# Shaping a nanobody against a cupin barrel protein

Our target was a Cupin 2 conserved barrel domain-containing protein from Bradyrhizobium sp. C9. The site was a stretch of strands bearing aromatic and aliphatic side chains, bordered by loops with prolines and exposed backbone.

Target sequence: MLRCADCDRSFTGEGGCGARCTEPRQQKRGNLTGMNMEIVTSISELKPGDTSTLHIHHGDESYYFLEGGTVELPDGRQVPIPTGTIGLNVRDTPHGAYKVVGDKTIKLLTVHIVDKGKPLYDTPK

Starting nanobody: QVQLVESGGGLVQAGGSLRLSCAASGSISGIINEGWYRQAPGKQRELVAAIVSGVLTLYADSVKGRFTLSRDNAKNTVYLQMNSLKPEDTAVYYCNVGMFNQYWGQGTQVTVSS

Here is the predicted structure of the unmutated complex.
């Protein structure tokens, strides 16, 4: 089990720690028939102060914000995320690098369809 | 909703330069990730260059030192300056912008002849 406490808690995606420093609240994992890929469905909560580090996935990530919030970028800009926001991070698209701010916990549903045998989170090349 | 207008592609001889532009309009306040991807026939789409969270600029190893990504905040436009072009840079180039809502351009062809 990957633990954020075992990774550098500074702004980094190294060493097997995921881009989120929180464990998912719920997670289900399965193999895709006829492919060397897996599907991972997760519900995660990101509290104020939690970070997402810069990362990629070895496959596509679809996501849905069950509860929105506000994030702060490295340059100090604050960006609101409305509840109900959906989106897609395509394979090898770098993303992350933000901190949750304000008084709301973000609740996020993610579905990753990724290559088996590689870490779910990885650093950009 | 975000609208993207891509321009600047075309045919150029090896060693030449092109500048791609991607102008964003509409509900753009949530755009913090911006970049260019390319896909050559029979190959997977690959990252060329990206600005992540407004400040972190990344380049594919194959383009470092030749391509420069920049942004004009007043025009909400991202530029890809491509210098010292090679035949292997031939591809359809796609602009991608967003943060949590992702928007893709229709693609612009870049052809580098030897």
């Amino acid at each position: 089990m990957l633990r954020c406490a075992d990774c550098d808690r500074s702004f980094t995606g190294e060493g097997g720690c995921g881009a989120r420093c929180t464990e998912p609240r719920q997670q289900k994992r399965g193999n895709l028939t006829g492919m060397n890929m897996e599907i991972v469905t997760s519900i995660s909560e990101l509290k104020p102060g939690d970070t997402s580090t810069l990362h990629i996935h070895h496959g596509d990530e679809s996501y849905y914000f069950l509860e929105g919030g506000t994030v702060e970028l490295p340059d100090g800009r604050q960006v609101p995320i409305p509840t109900g926001t959906i989106g897609l991070n395509v394979r090898d698209t770098p993303h992350g690098a933000y901190k949750v701010v304000g008084d709301k916990t973000i609740k996020l549903l993610t579905v990753h369809i990724v290559d088996k045998g590689k870490p779910l989170y990885d650093t950009p090349k | 909703q975000v609208q993207l207008v891509e321009s600047g592609g075309g045919l150029v001889q090896a060693g030449g330069s092109l500048r791609l532009s991607c102008a964003a309009s509409g509900s753009i306040s949530g755009i913090i990730n911006e970049g260019w991807y390319r896909q050559a026939p029979g190959k997977q789409r690959e990252l060329v260059a990206a600005i992540v969270s407004g400040v972190l600029t990344l380049y594919a190893d194959s383009v470092k030192g030749r391509f420069t990504l920049s942004r004009d905040n007043a025009k909400n436009t991202v530029y890809l300056q491509m210098n010292s072009l090679k035949p292997e840079d031939t591809a359809v180039y796609y602009c991608n912008v967003g943060m949590f809502n992702q928007y893709w351009g229709q693609g612009t062809q870049v052809t580098v002849s030897s």

Residues are numbered sequentially along each chain, not by an antibody scheme. At the outset, the binder's CDR1 touched target L73, and CDR2 lay against loop residues including target L54, P74 and P94. CDR3 reached the strands around target Y63 and I81, while the framework met target V90, T93 and P94.

A script chose the mutations, and each mutant was compared with the incumbent, the best design up to that point. All structures and outcomes here were computed by a structure prediction model, and real binding may differ.

## 1. V52→L, L56→I and F100→L

Combining V52→L and L56→I in CDR2 with F100→L in CDR3 weakened the modelled interaction. Binder F100 had nestled among target Y63, F65, I81 and Y98, whereas leucine packed against only I81. The CDR2 replacements also loosened contact with target H95 and L54, so no single mutation could be blamed.

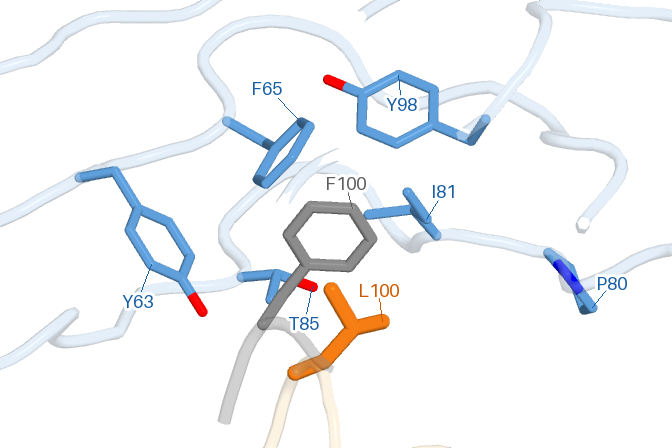
F100→L, with the old side chain gray, the new one orange, and target residues including Y63, F65 and I81 blue. In every panel, a dashed line is a polar contact in that particular model; a bond that most other predictions lack is treated as absent in the text.

## 2. Q102→I

Q102→I, in CDR3, was disfavored by the calculation. Glutamine had only grazed target Y63, L88 and N89, and isoleucine lost the touch on N89. A polar amide may have suited this spot better, though such faint contacts explained little.

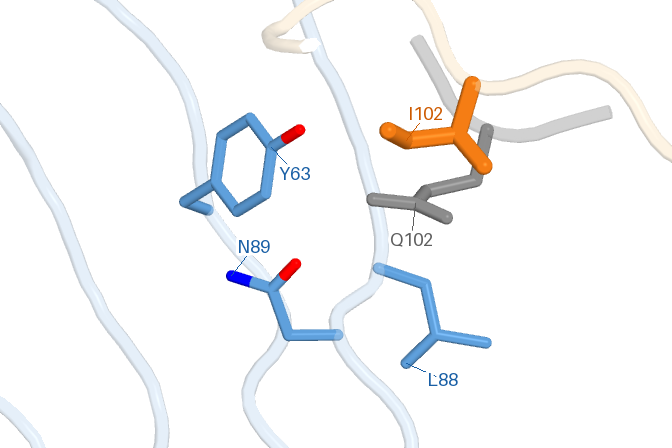
Q102→I beside target Y63, L88 and N89.

## 3. I32→F

I32→F, in CDR1, was predicted to stabilize the complex, and this mutant became the incumbent. Isoleucine had rested on target L73, while phenylalanine reached V79 as well, probably covering more hydrophobic surface. Binder R45 also gained a hydrogen bond to the backbone of target R91.

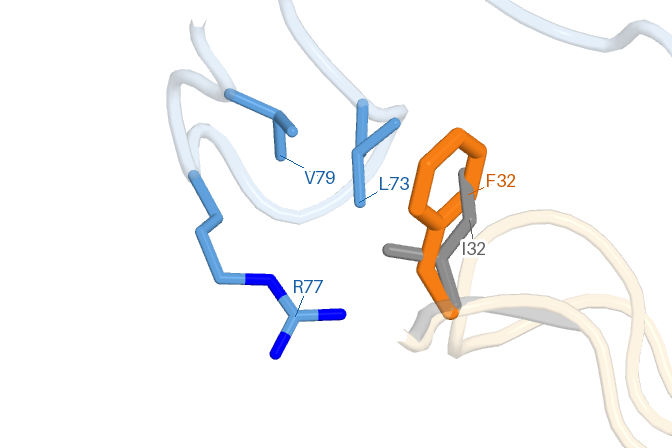
I32→F with target L73, R77 and V79.

## 4. G98→Q

With G98→Q in CDR3, the modelled interaction got weaker. Glycine had made no lasting contact, and glutamine merely brushed target N89, P94 and H95. Hydrogen bonds appeared elsewhere, but binder R45 lost its hold on target V90 and R91, and binder V52 on target P94. Making room for a side chain may have unsettled the fit.

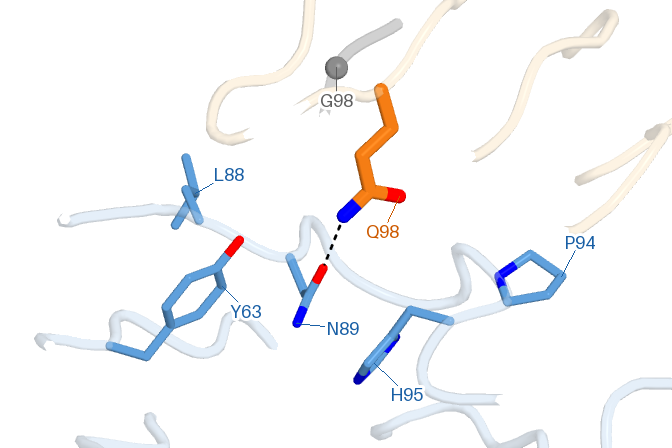
G98→Q near target N89, P94 and H95.

## 5. G54→W, M99→Y and N101→T

The calculation disfavored G54→W in CDR2 together with M99→Y and N101→T in CDR3. Where contacts had been faint, tryptophan now leaned on target R77 and tyrosine on target L73, H95, G96 and Y98. However, threonine gave up the asparagine's hydrogen bond to target N89, and binder F32 left target V79. The added bulk may have displaced useful contacts.

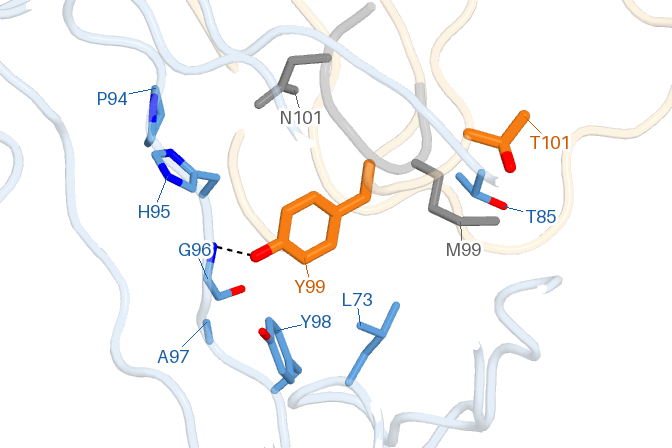
M99→Y and N101→T among target L73, T85, H95, G96 and Y98.

## 6. F32→D

F32→D was predicted to destabilize the complex severely. The ring had covered target L73 and V79, but aspartate scarcely reached L73. The likely cost was lost packing, along with a charge placed beside side chains that could not replace its surrounding water.

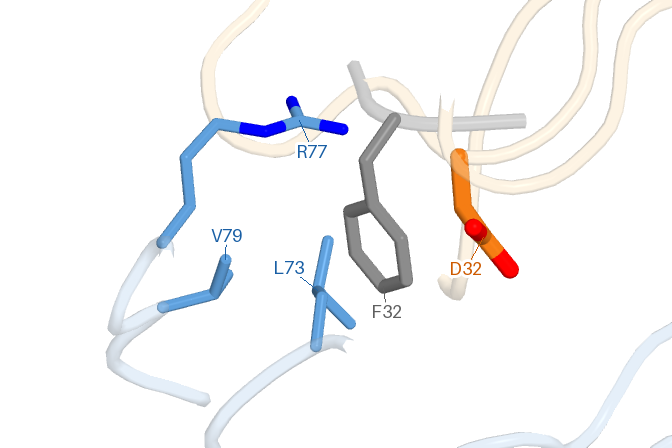
F32→D beside target L73, R77 and V79.

## 7. F100→W

F100→W left the modelled interaction essentially unchanged, so phenylalanine stayed. Tryptophan preserved the contacts with target Y63, F65, I81 and T85 and added Y98, while binder R45 lost its contacts with target V90 and R91. The patch seemed to accept a larger ring without rewarding it.

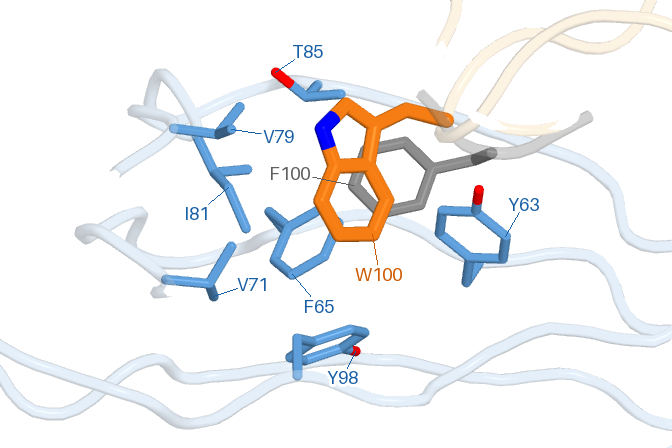
F100→W among target Y63, F65, I81, T85 and Y98.

## 8. S53→G, V55→T and G98→Q

S53→G and V55→T in CDR2, joined by G98→Q, were strongly favored by the calculation, and all three entered the incumbent. Serine had hydrogen-bonded to the backbone of target G96 and A97; glycine instead paired its own backbone with that of target D75. Threonine kept valine's place against target P74 and D75, and glutamine made only light contacts.

Elsewhere, the backbones of binder I31 and F100 gained hydrogen bonds to target R77 and L88, respectively, although binder F32 left target L73. Glycine's flexibility may have let the loops settle differently. Because G98→Q alone had been disfavored, the gain presumably needed one or both CDR2 mutations.

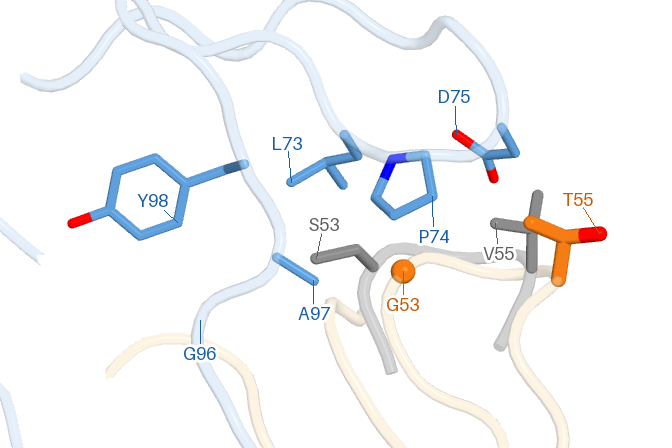
S53→G and V55→T with target P74, D75, G96 and A97.

## 9. G30→R

The calculation was indifferent to G30→R in CDR1, and the incumbent stood. Arginine, like glycine, only skimmed target R77, suggesting a position at the rim of the interface.

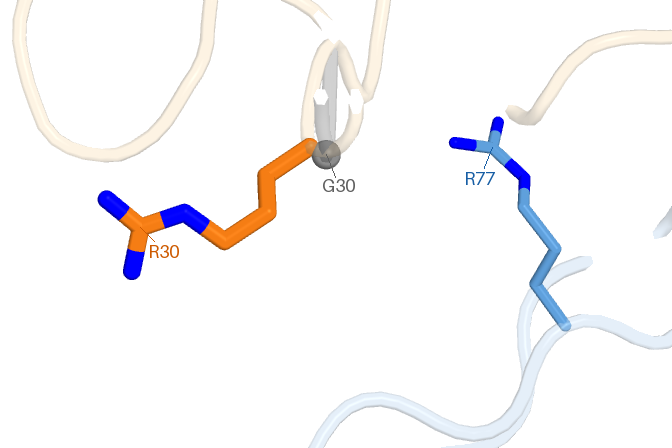
G30→R near target R77.

## 10. F32→L, L58→F and Q102→L

Together, F32→L, L58→F and Q102→L made the modelled interaction much weaker. Binder L32 still found hydrophobic partners in target L73 and V79. In CDR2, though, F58 lost contact with target L54, and binder L102 had no amide to bond with the backbone of target L88. Binder F100 lost its bond there too. The blame could not be divided among the mutations.

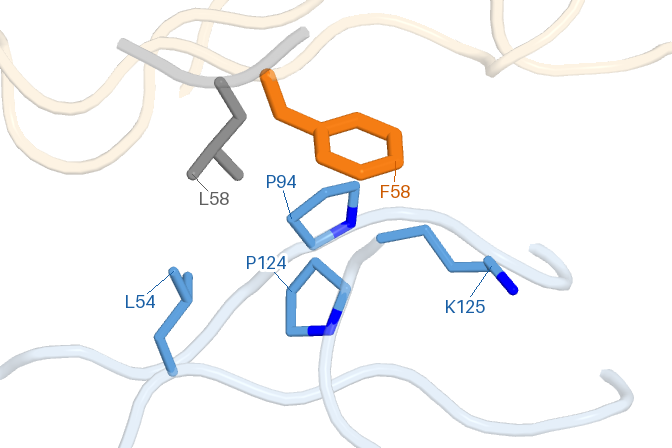
L58→F with target L54, P94 and P124.

## 11. Q98→K

Q98→K was heavily disfavored by the calculation. Lysine formed hydrogen bonds to target Y63 and N89, where glutamine had hardly engaged the surface. Yet binder V52, F100 and Q102 lost packing against target P94, Y63 and L88, respectively. The new bonds perhaps could not repay that disruption and the cost of partly burying a charge.

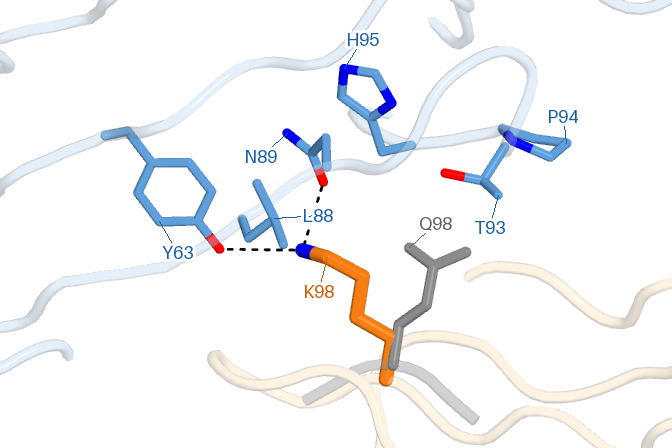
Q98→K among target Y63, L88, N89 and P94.

## 12. L56→I, Y59→H and N96→T

L56→I and Y59→H in CDR2, with N96→T in CDR3, were predicted to destabilize the complex. Their own contacts offered no explanation: isoleucine still met target P74, histidine still grazed target K125, and threonine stayed out of contact. The effect may have been indirect, since binder Y37 slipped from target T93 and binder Q102 lost its bond to target L88.

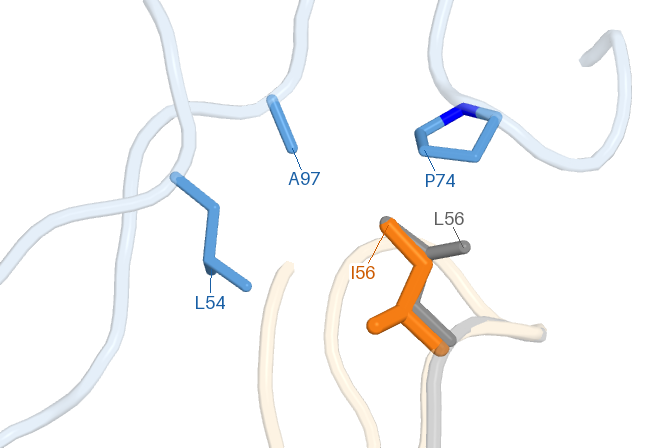
L56→I near target L54, P74 and A97.

## 13. F100→L

Made on its own, F100→L weakened the modelled interaction. Leucine stayed against target I81 and T85 but no longer packed with Y63, and its backbone bonded to target Y63 in place of L88. A broad aromatic face apparently covered this patch better than a smaller, branched side chain.

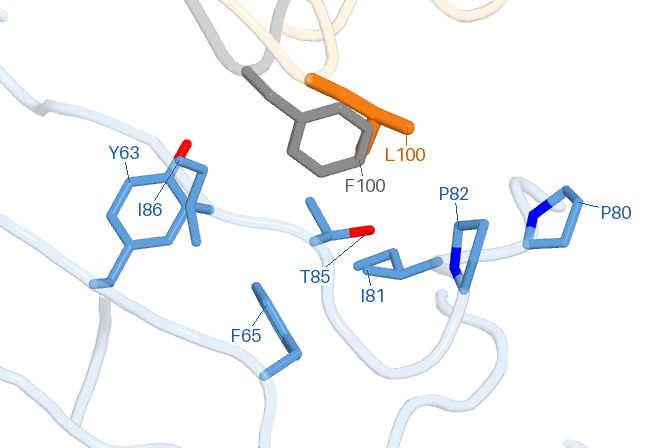
F100→L beside target Y63, I81 and T85.

## 14. Q102→E

A large destabilization was predicted for Q102→E. Glutamate still lay against target L88 and V90, but its hydrogen bond moved from the backbone of L88 to that of V90, and binder F100 also lost its bond to target L88. Glutamine can donate a hydrogen bond, whereas the similarly shaped, charged glutamate only accepts them, which plausibly mattered here.

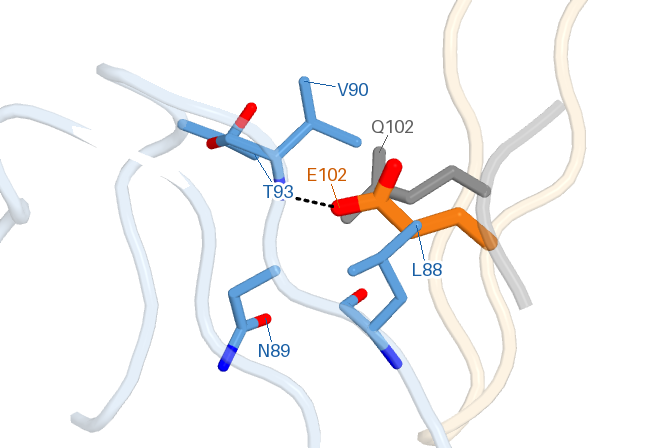
Q102→E with target L88, N89 and V90.

## 15. F32→E, A50→I and F100→I

The modelled interaction got far weaker with F32→E, A50→I and F100→I. Glutamate traded target V79 for L73 and bonds to the backbone of G96 and A97. Binder I50, in CDR2, pressed more closely on target P94, while binder I100 lost packing with target Y63 and the bond to L88. Removing both aromatic rings was a likely cause, given the earlier single mutants.

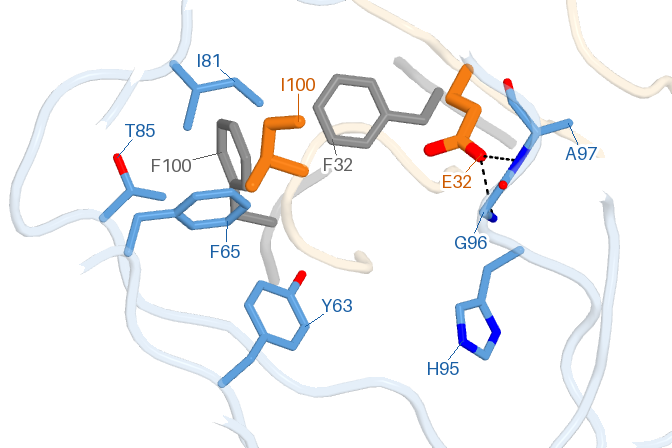
F100→I and F32→E among target Y63, F65, I81, G96 and A97.

## 16. L58→V

With L58→V in CDR2, the modelled interaction got stronger, giving a new incumbent. Valine kept leucine's contacts with target L54 and P124 but released P94, which binder A50 now met. The shorter side chain may have allowed its neighbor to sit closer.

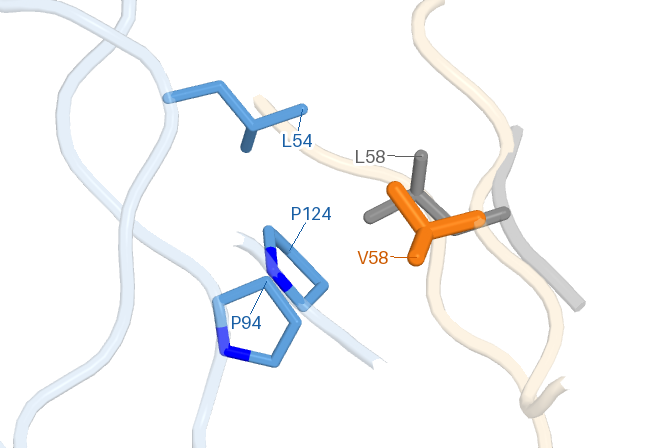
L58→V with target L54, P94 and P124.

## 17. N33→F

The calculation strongly disfavored N33→F in CDR1. Asparagine had lightly touched target P94 and H95, and phenylalanine settled onto T93 and P94. Meanwhile, binder F32, Y37 and A50 lost packing against target V79, T93 and P94, respectively, as though the ring had crowded them out.

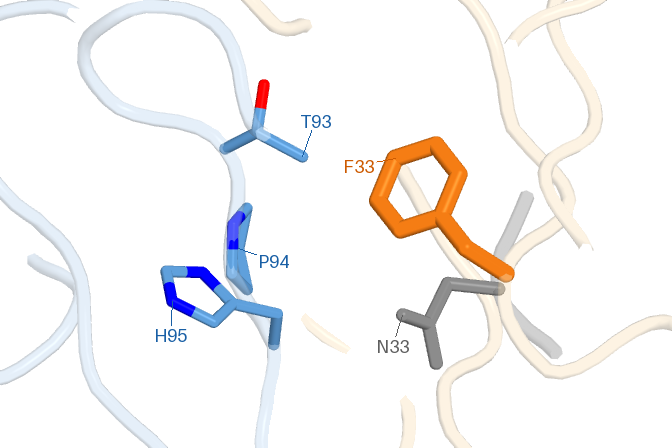
N33→F beside target T93, P94 and H95.

## 18. G53→Y, T55→F and F100→Y

G53→Y, T55→F and F100→Y were together predicted to destabilize the complex. Binder Y53 reached target L73 and A97 and made new hydrogen bonds, but surrendered glycine's backbone pairing with target D75. Binder F55 remained on target P74 and D75, while binder Y100 lost target I81. Either loss could have contributed.

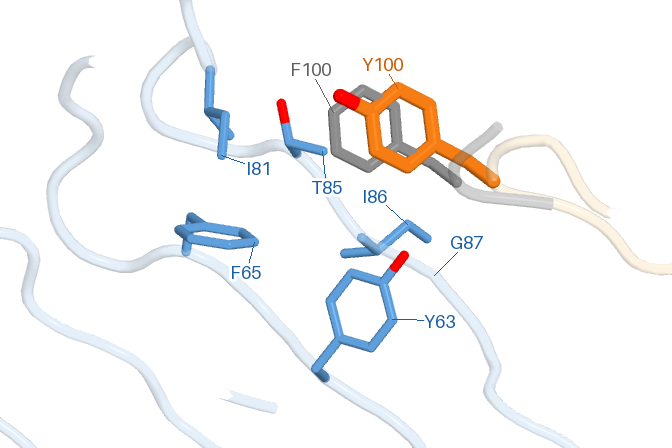
F100→Y among target Y63, F65, I81 and T85.

## The final design and what this target wants

The best design was mutant 16, carrying I32→F, S53→G, V55→T, L58→V and G98→Q. Its modelled interaction was far stronger than the starting nanobody's, and its interface was predicted with confidence.

Final sequence: QVQLVESGGGLVQAGGSLRLSCAASGSISGIFNEGWYRQAPGKQRELVAAIVGGTLTVYADSVKGRFTLSRDNAKNTVYLQMNSLKPEDTAVYYCNVQMFNQYWGQGTQVTVSS

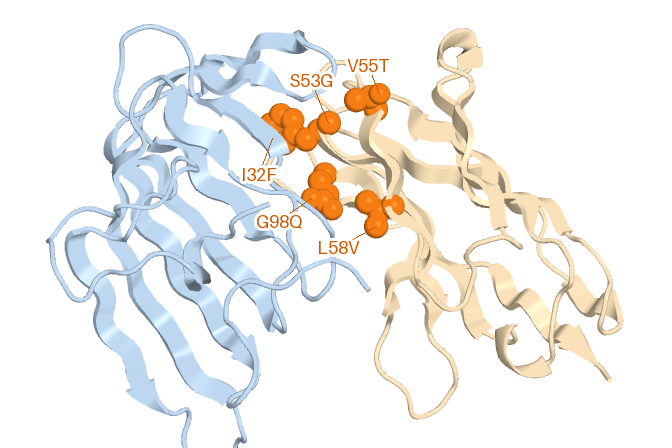
The final complex, with the target pale blue, the binder pale orange, and side chains that differ from the start as orange spheres.

On the strands, the predictions favored aromatic rings: phenylalanine at binder position 32 against target V79, and phenylalanine at 100 against target Y63, I81 and T85, where tryptophan did about as well in an earlier incumbent. They also favored glutamine at binder position 102, bonded to the backbone of target L88.

Against the loops, the predictions favored a compact CDR2. Valine at binder position 58 met target L54 and P124, and glycine at 53 paired with target D75, although that glycine was favored only in combination with binder T55 and Q98. Binder Y37, L47, A50, V52 and W104 completed the surface facing the target loop from V90 to H95.

The mutations to avoid, by these predictions, were aspartate at binder position 32, phenylalanine at 33, lysine at 98, leucine at 100, and glutamate or isoleucine at 102. Added bulk or new side-chain hydrogen bonds were seldom favored when they came at the expense of existing packing and backbone pairing.